Researcher: A helical phenylalanine, touched by both main helices of a 63-residue minibinder, marks this site on ribosomal RNA large subunit methyltransferase H from Porphyromonas gingivalis.

Target: MKIVLLVVGKTDSKLMAQATEEYIRRLSHYVSFEVEVIPDVRLGSKLSSEQQKDAEGREILARLRPSDSTVLLDERGREYSSMEFSAFLQKKMLTGTRRMVFVIGGPYGFSPAVQEAVADRISLSRMTFSHQMIRLFFTEQVYRAMTILNHEPYHHE

Starting binder: MSEEELSRLTDEDRRAAYEVEDGMRRYARLAAEEPEEVLPELYRSKMGLMEGIMEVLRERARQ

In silico complex, binder last:
């Protein structure tokens, strides 16, 4: 199974990007993991928040495949414990999922089209964090899940 | 972080420090307010991750 983190825009902090890259490096021992970045450059500099969401939504949907298992990382989603998230990933692997896509939206959230196309939502936090922090949290959470599934001494209950 | 340490950081690193400090406080509150469904180890793990980032920021403030 390949895990894809689909994100809108670049990480602003070099420190946060380096921290996230460290967990990506560790993940390479367990699973195929890829970050796909949708450029933050908009058509025209005067888009409304709704127009920006719609443009980002079209770019998100264009990168999804019919066979993908897709989840939105959304504050309104279900909050999973580390054990529950590891079980979620294991079930996807055992049921033959080839490409598992997790999506971080832009600053204004997800367009209606994206919300209609993707039913599954997971919350990494009940409170708003920056995209760079959410990328770090997600990547570490996947690493933690892989250590649980491989009986490594990283996670403690 | 002290005000002195924060003043020695770049604007980018200072913003990161504020977010990490706020994030650690929020997760500490969530862990303390735990309902019967237990997520405190998840919250503490995220606090640990943010504390590691804070340690690097403190080191940068000393340079």
């Amino acid at each position: 199974m390949k895990i894809v983190l689909l994100v809108v825009g670049k990480t602003d902090s070099k420190l946060m990007a380096q921290a996230t890259e460290e967990y990506i490096r560790r993940l390479s021992h367990y699973v195929s993991f890829e970050v796909e970045v949708i450029p933050d450059v908009r058509l025209g500099s005067k888009l409304s928040s709704e127009q920006q969401k719609d443009a980002e939504g079209r770019e998100i949907l264009a990168r999804l495949r019919p066979s993908d298992s897709t989840v939105l990382l959304d504050e309104r989603g279900r909050e999973y414990s580390s054990m529950e998230f590891s079980a979620f990933l294991q079930k996807k692997m055992l049921t033959g999922t080839r490409r598992m896509v997790f999506v971080i939206g832009g600053p204004y959230g997800f367009s209606p089209a994206v919300q209609e196309a993707v039913a599954d939502r997971i919350s990494l936090s009940r409170m708003t964090f920056s995209h760079q922090m959410i990328r770090l949290f997600f990547t570490e959470q996947v690493y933690r899940a892989m250590t649980i599934l491989n009986h490594e001494p990283y996670h403690h209950e | 972080m002290s005000e002195e340490e924060l003043s020695r950081l770049t604007d980018e690193d200072r913003r990161a420090a504020y977010e990490v400090e706020d994030g650690m406080r929020r997760y500490a509150r969530l862990a303390a307010e735990e309902p019967e469904e237990v997520l405190p180890e998840l919250y503490r793990s995220k606090m640990g991750l943010m504390e590691g980032i804070m340690e690097v920021l403190r080191e940068r403030a000393r340079q």

Modeller: Every structure and binding change here comes from a computed assessment of each variant's interface, not from measurement.

Researcher: Binder Glu12 touches target Ser13 and hydrogen-bonds to the Lys14 backbone, while binder Leu49 rests against target Tyr23, Leu136, Phe137 and Glu140. Does p.Glu12Arg + p.Leu49Ser damage binding?

Modeller: It doesn't; predicted binding is about level, and the starting design remains the baseline. The binder shifts, its Arg12 reaching target Asp12 and its Ser49 hydrogen-bonding to target Glu140, Gln141 and Arg144. These polar contacts may offset lost hydrophobic packing.

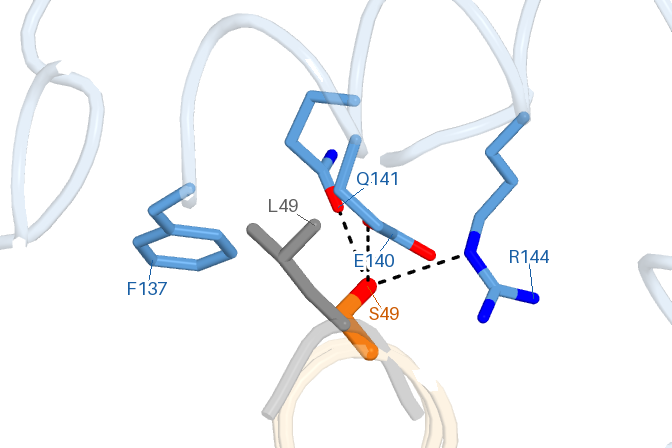
p.Leu49Ser, with the old binder overlaid on the new pose, the old side chain gray, the new orange, and target Phe137, Glu140, Gln141 and Arg144 blue. These views use one predicted model apiece and draw its polar contacts as dashes; some don't hold up in repeat predictions, and the text doesn't count them.

Researcher: True or false: p.Glu12Trp + p.Ala16Ile + p.Ile53Phe boosts affinity. Binder Ala16 grazes target Met16, and binder Ile53 meets target Leu15, Met16 and Leu136.

Modeller: False; predicted affinity falls sharply, with no reliable docking arrangement. The larger side chains may crowd this end of the site.

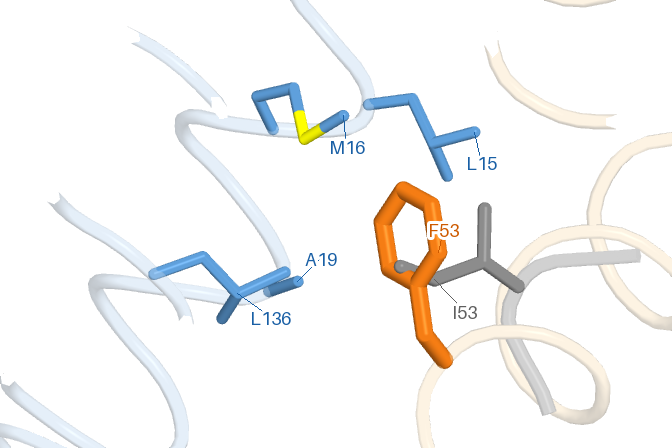
p.Ile53Phe beside target Leu15, Met16, Ala19 and Leu136.

Researcher: Does p.Glu12Pro + p.Arg60Ile weaken or strengthen the grip? Binder Arg60 leans on target Leu15, next to the stretch held by binder Glu12.

Modeller: It greatly weakens the modelled grip, leaving placement uncertain. Proline might distort the binder's helix, though its effect isn't isolated.

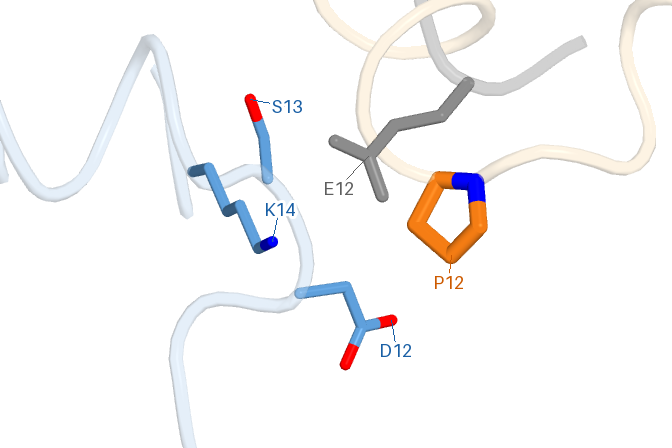
p.Glu12Pro beside target Asp12, Ser13 and Lys14.

Researcher: Would you expect p.Asp13Met + p.Leu39Tyr + p.Leu49Tyr to destabilise the complex? The original residues respectively skim target Leu15, touch Glu79 and cover the Phe137 patch.

Modeller: Yes, severe destabilisation is predicted, with no dependable pose. Tyrosine may be too large to replace binder Leu49.

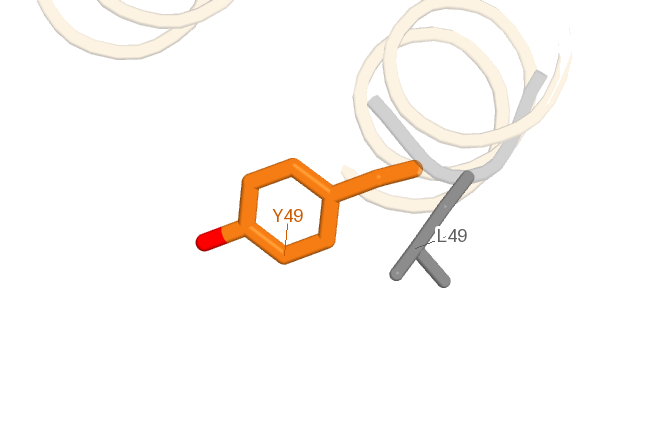
p.Leu49Tyr, with the old binder overlaid on the new pose and no target residue near enough to draw.

Researcher: Does p.Glu41His + p.Lys46Ser gain or lose affinity? Binder Glu41 brushes target His156. Binder Lys46 contacts target Phe137 and Gln141 and forms a salt bridge with Glu140.

Modeller: It gains substantially in predicted affinity and becomes the baseline. His41 lies against target His155 and Glu157 and hydrogen-bonds to the His156 backbone. Ser46 keeps contact with target Phe137. The new histidine contacts, or relief from burying a long charged lysine, may outweigh the lost salt bridge.

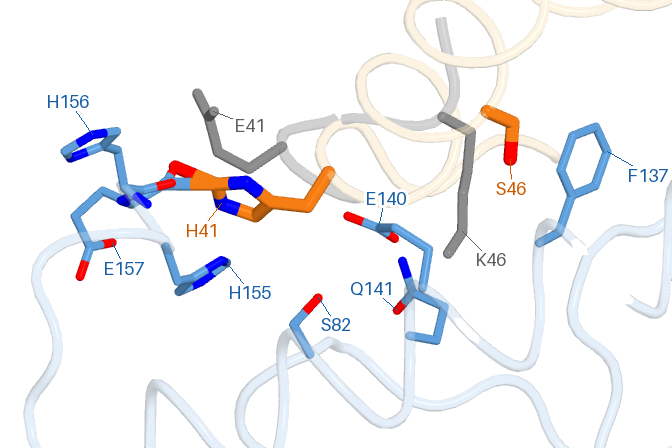
p.Glu41His + p.Lys46Ser beside target Phe137, Glu140, Gln141, His155, His156 and Glu157.

Researcher: Assess whether p.Glu37Arg + p.Ser45Asn + p.Ser46Trp damages binding. Binder Glu37 grazes target Glu79 and Arg126; the serines contact target Gln141 and Phe137, respectively.

Modeller: It does; predicted binding suffers. Asn45 hydrogen-bonds to target Glu140 and Arg144, and Trp46 spreads across target Leu124, Phe129 and Phe137. However, Arg37 approaches target Arg126, so charge repulsion or tryptophan's bulk may cost more than those contacts return.

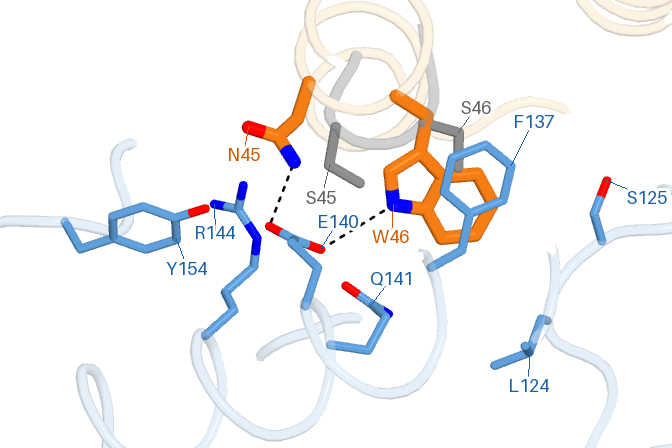
p.Ser45Asn + p.Ser46Trp beside target Leu124, Phe137, Glu140, Gln141 and Arg144.

Researcher: True or false: p.Tyr27Thr + p.His41Asn raises affinity. Binder Tyr27 covers target Met127 and Phe129, while binder His41 holds the target's tail.

Modeller: False; computed affinity goes down. Thr27 keeps only target Met127, and Asn41 only target His155. The shorter side chains probably cover too little surface.

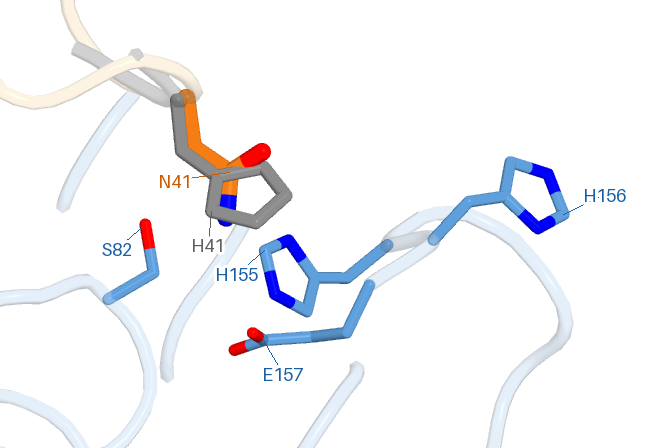
p.His41Asn beside target Ser82, His155, His156 and Glu157.

Researcher: Does p.Glu19Trp + p.Leu39Lys + p.Met50Tyr loosen or tighten the grip? Binder Glu19 hydrogen-bonds to target Ser130 and Gln132, Leu39 touches target Glu79, and Met50 nestles among target Phe129, Met133 and Phe137.

Modeller: The predicted grip loosens drastically, and no convincing pose emerges. Large rings plausibly disrupt both the polar contacts and the pocket that flexible methionine fits.

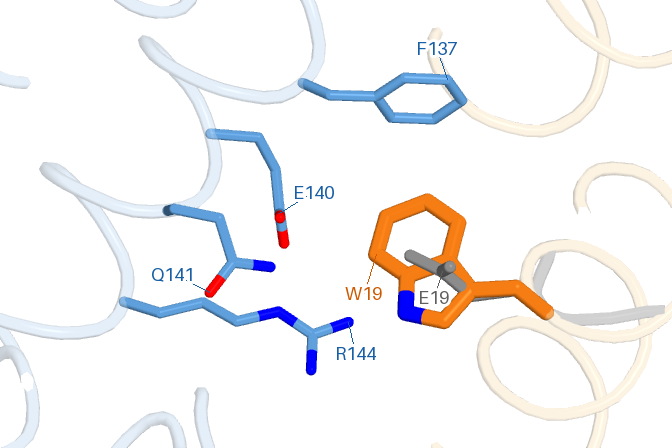
p.Glu19Trp, with the old binder overlaid on the new pose, beside target Phe137, Glu140, Gln141 and Arg144.

Researcher: Would p.Arg26Trp + p.His41Leu + p.Ser46Ile destabilise the complex? Binder Arg26 lies along target Met127 and hydrogen-bonds to the Thr128 backbone; the others touch the target's tail and Phe137.

Modeller: Yes, the modelled complex is far less stable, its arrangement uncertain. Trading polar side chains for hydrophobic ones may remove hydrogen bonds that orient the binder.

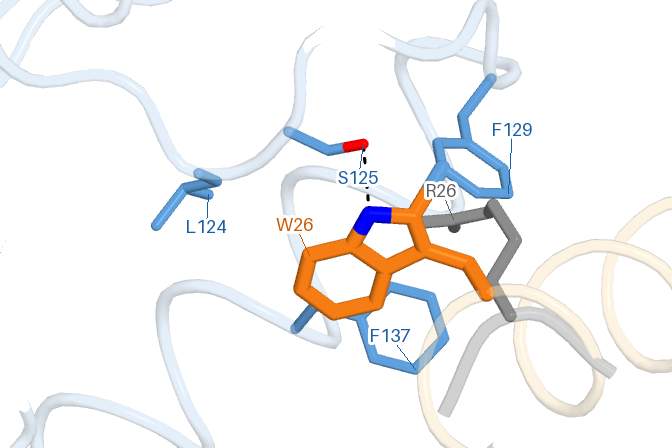
p.Arg26Trp, with the old binder overlaid on the new pose, beside target Leu124, Ser125, Phe129 and Phe137.

Researcher: Tell me whether p.Tyr27Met + p.His41Asn gains or loses affinity. The outgoing residues contact target Met127, Phe129 and the tail.

Modeller: It loses heavily in the prediction. Met27 preserves tyrosine's partners, but Asn41 again holds only target His155, and binder Met50 leaves target Phe129 and Met133. That loss of neighbouring packing may explain why this fares worse than the threonine variant.

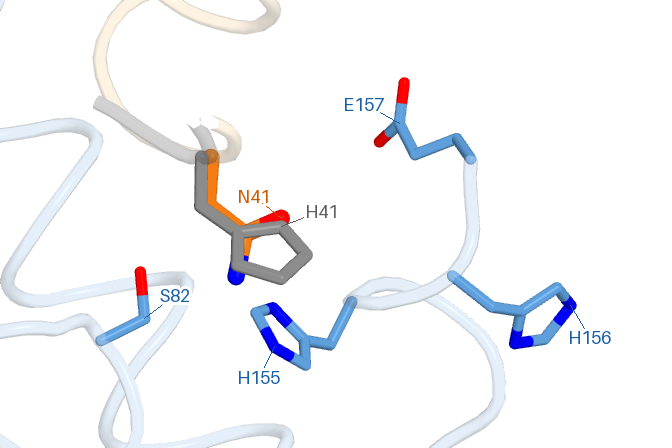
p.His41Asn with target Ser82 and His155 to Glu157.

Researcher: Does p.Glu12Gln + p.Arg26Trp damage binding? Both existing residues hydrogen-bond to target backbone, at Lys14 and Thr128.

Modeller: It does; predicted binding suffers badly, without a trustworthy pose. Both variants containing Trp26 behave this way, which casts suspicion on it without isolating it.

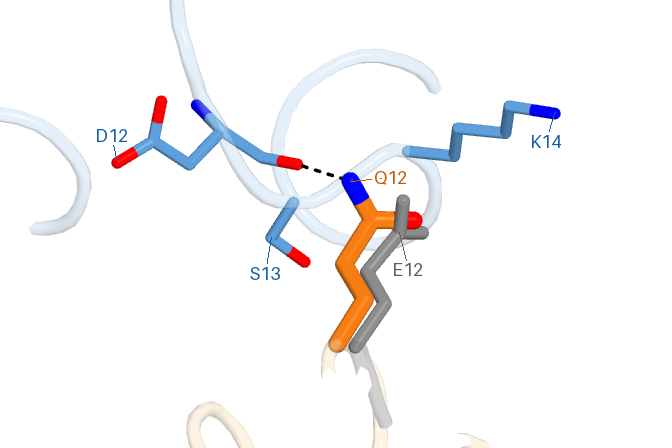
p.Glu12Gln beside target Asp12, Ser13 and Lys14.

Researcher: True or false: p.Leu39Trp + p.Ser46Tyr + p.Arg60Ile boosts affinity. Currently these positions meet target Glu79, Phe137 and, faintly, Leu15 and Gln18.

Modeller: False; expected affinity drops steeply. Trp39 contacts target Glu79 and Ser81, Tyr46 reaches target Phe129, Met133 and Phe137, and Ile60 finds no lasting partner. Binder Glu19 loses its packing, suggesting that the added bulk displaces other parts of the interface.

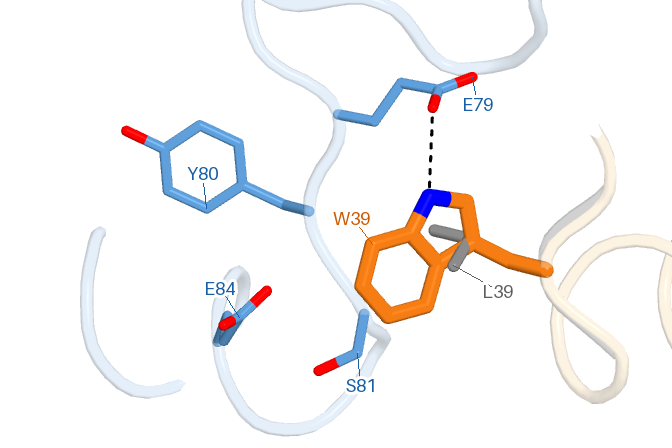
p.Leu39Trp beside target Glu79, Tyr80, Ser81 and Glu84.

Researcher: Does p.Leu30Met + p.Ser46His weaken or strengthen the grip? Binder Leu30 touches target Met127, and Ser46 touches target Phe137.

Modeller: It strengthens the predicted grip and becomes the baseline. Both contacts persist, His46 adds a hydrogen bond to the target's Leu124 backbone, and binder Ser45 switches from target Gln141 to Arg144. Histidine may offer polar reach without excessive bulk, though Met30 could also contribute.

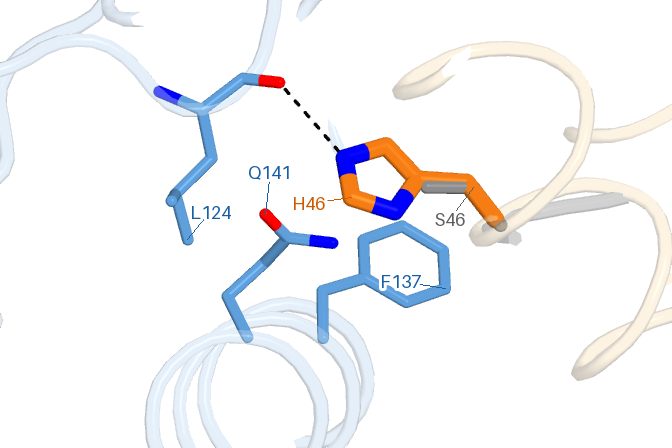
p.Ser46His beside target Leu124, Phe137 and Gln141.

Researcher: Would you expect p.Glu19Tyr + p.Tyr27Ser + p.Glu37Tyr to destabilise the complex? Binder Glu19 and Tyr27 grip the target between Met127 and Met133; binder Glu37 only skims the surface.

Modeller: Yes, the predicted destabilisation is large. Tyr19 reaches target Asp12 and Tyr37 meets target Arg126, but Ser27 hardly makes contact, and binder Arg26 releases target Met127 and Thr128. Losing hold of that loop probably dominates.

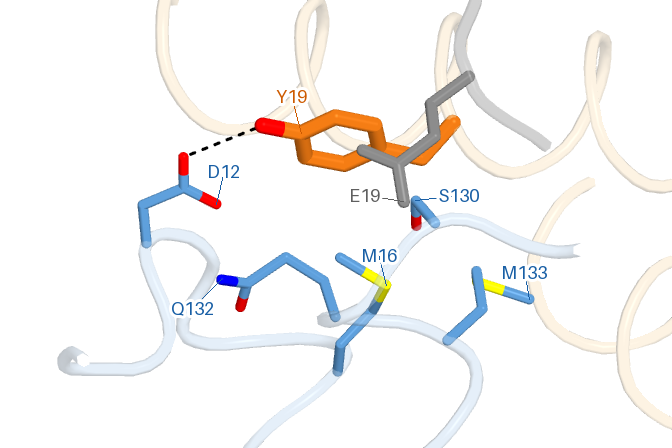
p.Glu19Tyr beside target Asp12, Met16, Ser130, Gln132 and Met133.

Researcher: Does p.Met30Tyr + p.Leu57Val gain or lose affinity? These binder residues rest on target Met127 and Leu15, respectively.

Modeller: It loses predicted affinity. Tyr30 adds contact with target Arg126, but Val57 scarcely reaches target Leu15, so thinner hydrophobic packing there may be responsible.

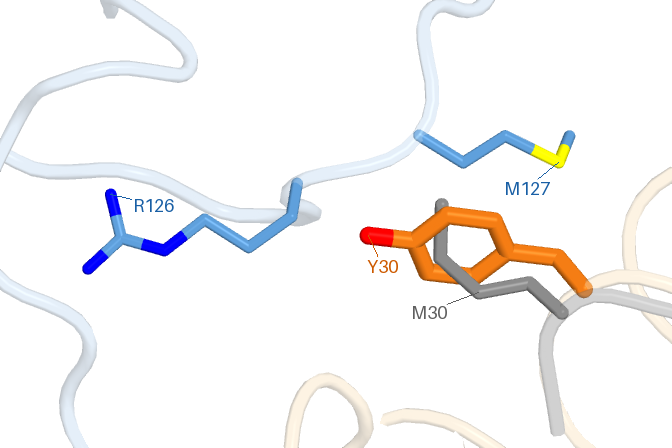
p.Met30Tyr beside target Arg126 and Met127.

Researcher: Assess whether p.Glu19Phe + p.Val20Leu + p.Arg60Leu damages binding. Binder Glu19 bonds to target Ser130 and Gln132, Val20 brushes target Met16 and Met133, and Arg60 grazes target Leu15 and Gln18.

Modeller: It does; computed binding is much worse. Leu20 settles against target Met16, but Phe19 and Leu60 make only glancing contact. Phenylalanine cannot replace glutamate's hydrogen bonds, a likely part of the cost.

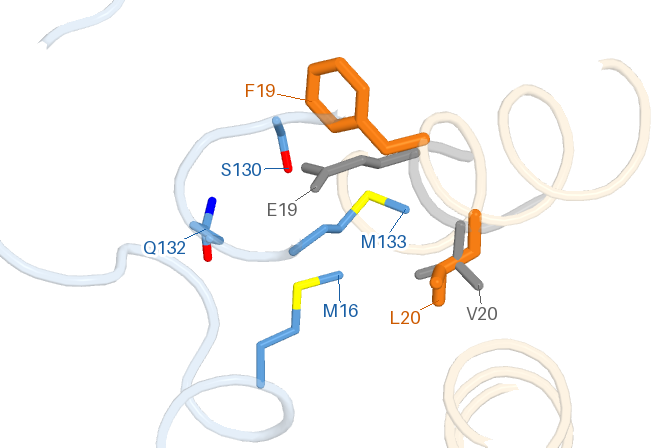
p.Glu19Phe + p.Val20Leu beside target Met16, Ser130, Gln132 and Met133.

Researcher: True or false: p.Thr10Ser + p.Ala16Leu + p.His41Glu raises affinity. In this baseline, binder Thr10 and His41 have no consistent partner, and Ala16 just reaches target Ser13.

Modeller: True, predicted affinity rises, and the variant is kept. Leu16 covers target Ser13, Leu15 and Met16, while the restored Glu41 hydrogen-bonds to target Ser82 and His155. Either could explain the gain; Ser10 still lacks a steady contact.

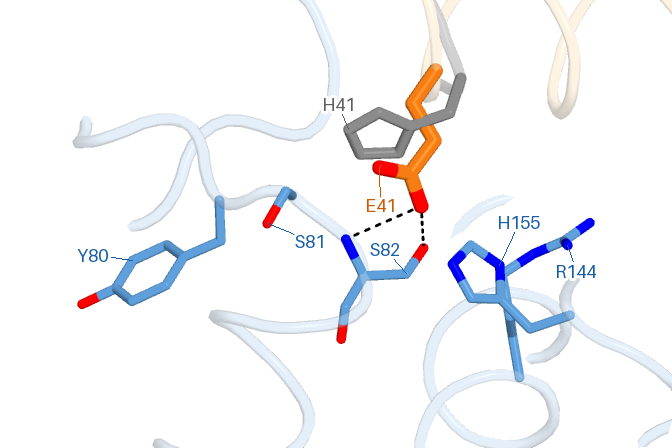
p.His41Glu beside target Tyr80, Ser81, Ser82, Arg144 and His155.

Researcher: Which design is best overall?

Modeller: That one, predicted to bind far better than the start, with a confidently modelled interface. It carries p.Thr10Ser + p.Ala16Leu + p.Leu30Met + p.Lys46His.

Final binder: MSEEELSRLSDEDRRLAYEVEDGMRRYARMAAEEPEEVLPELYRSHMGLMEGIMEVLRERARQ

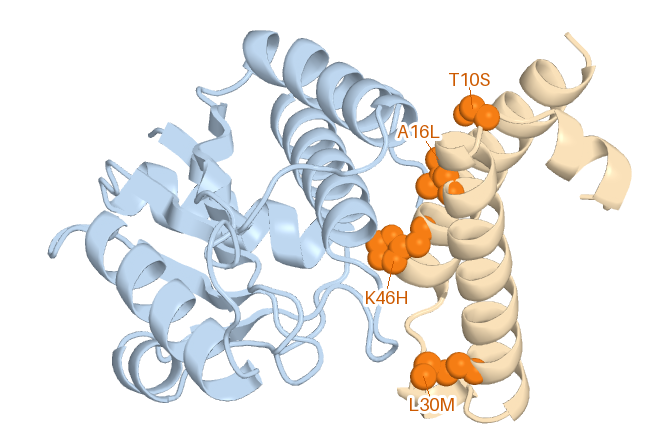
The final complex, with the target pale blue, the binder pale orange and side chains that differ from the start as orange spheres.

Researcher: What does this target want from a binder?

Modeller: The predictions favor a largely aliphatic core: binder Leu49 and Met50 around target Phe137, and binder Leu16, Ile53, Val56 and Leu57 around target Leu15. Binder Arg26, Tyr27 and Met30 hold the target's Met127 loop.

They also favor hydrogen-bonding side chains: glutamates at binder positions 12, 19 and 41, and histidine at 46, where serine also features in an improved variant.

They disfavor variants with large rings at binder positions 19, 26, 49, 50 or 53, tryptophan or tyrosine at 46, smaller residues at 27 or 57, or positive charge facing target Arg126. Because every substitution comes with others, each of these preferences is an inference.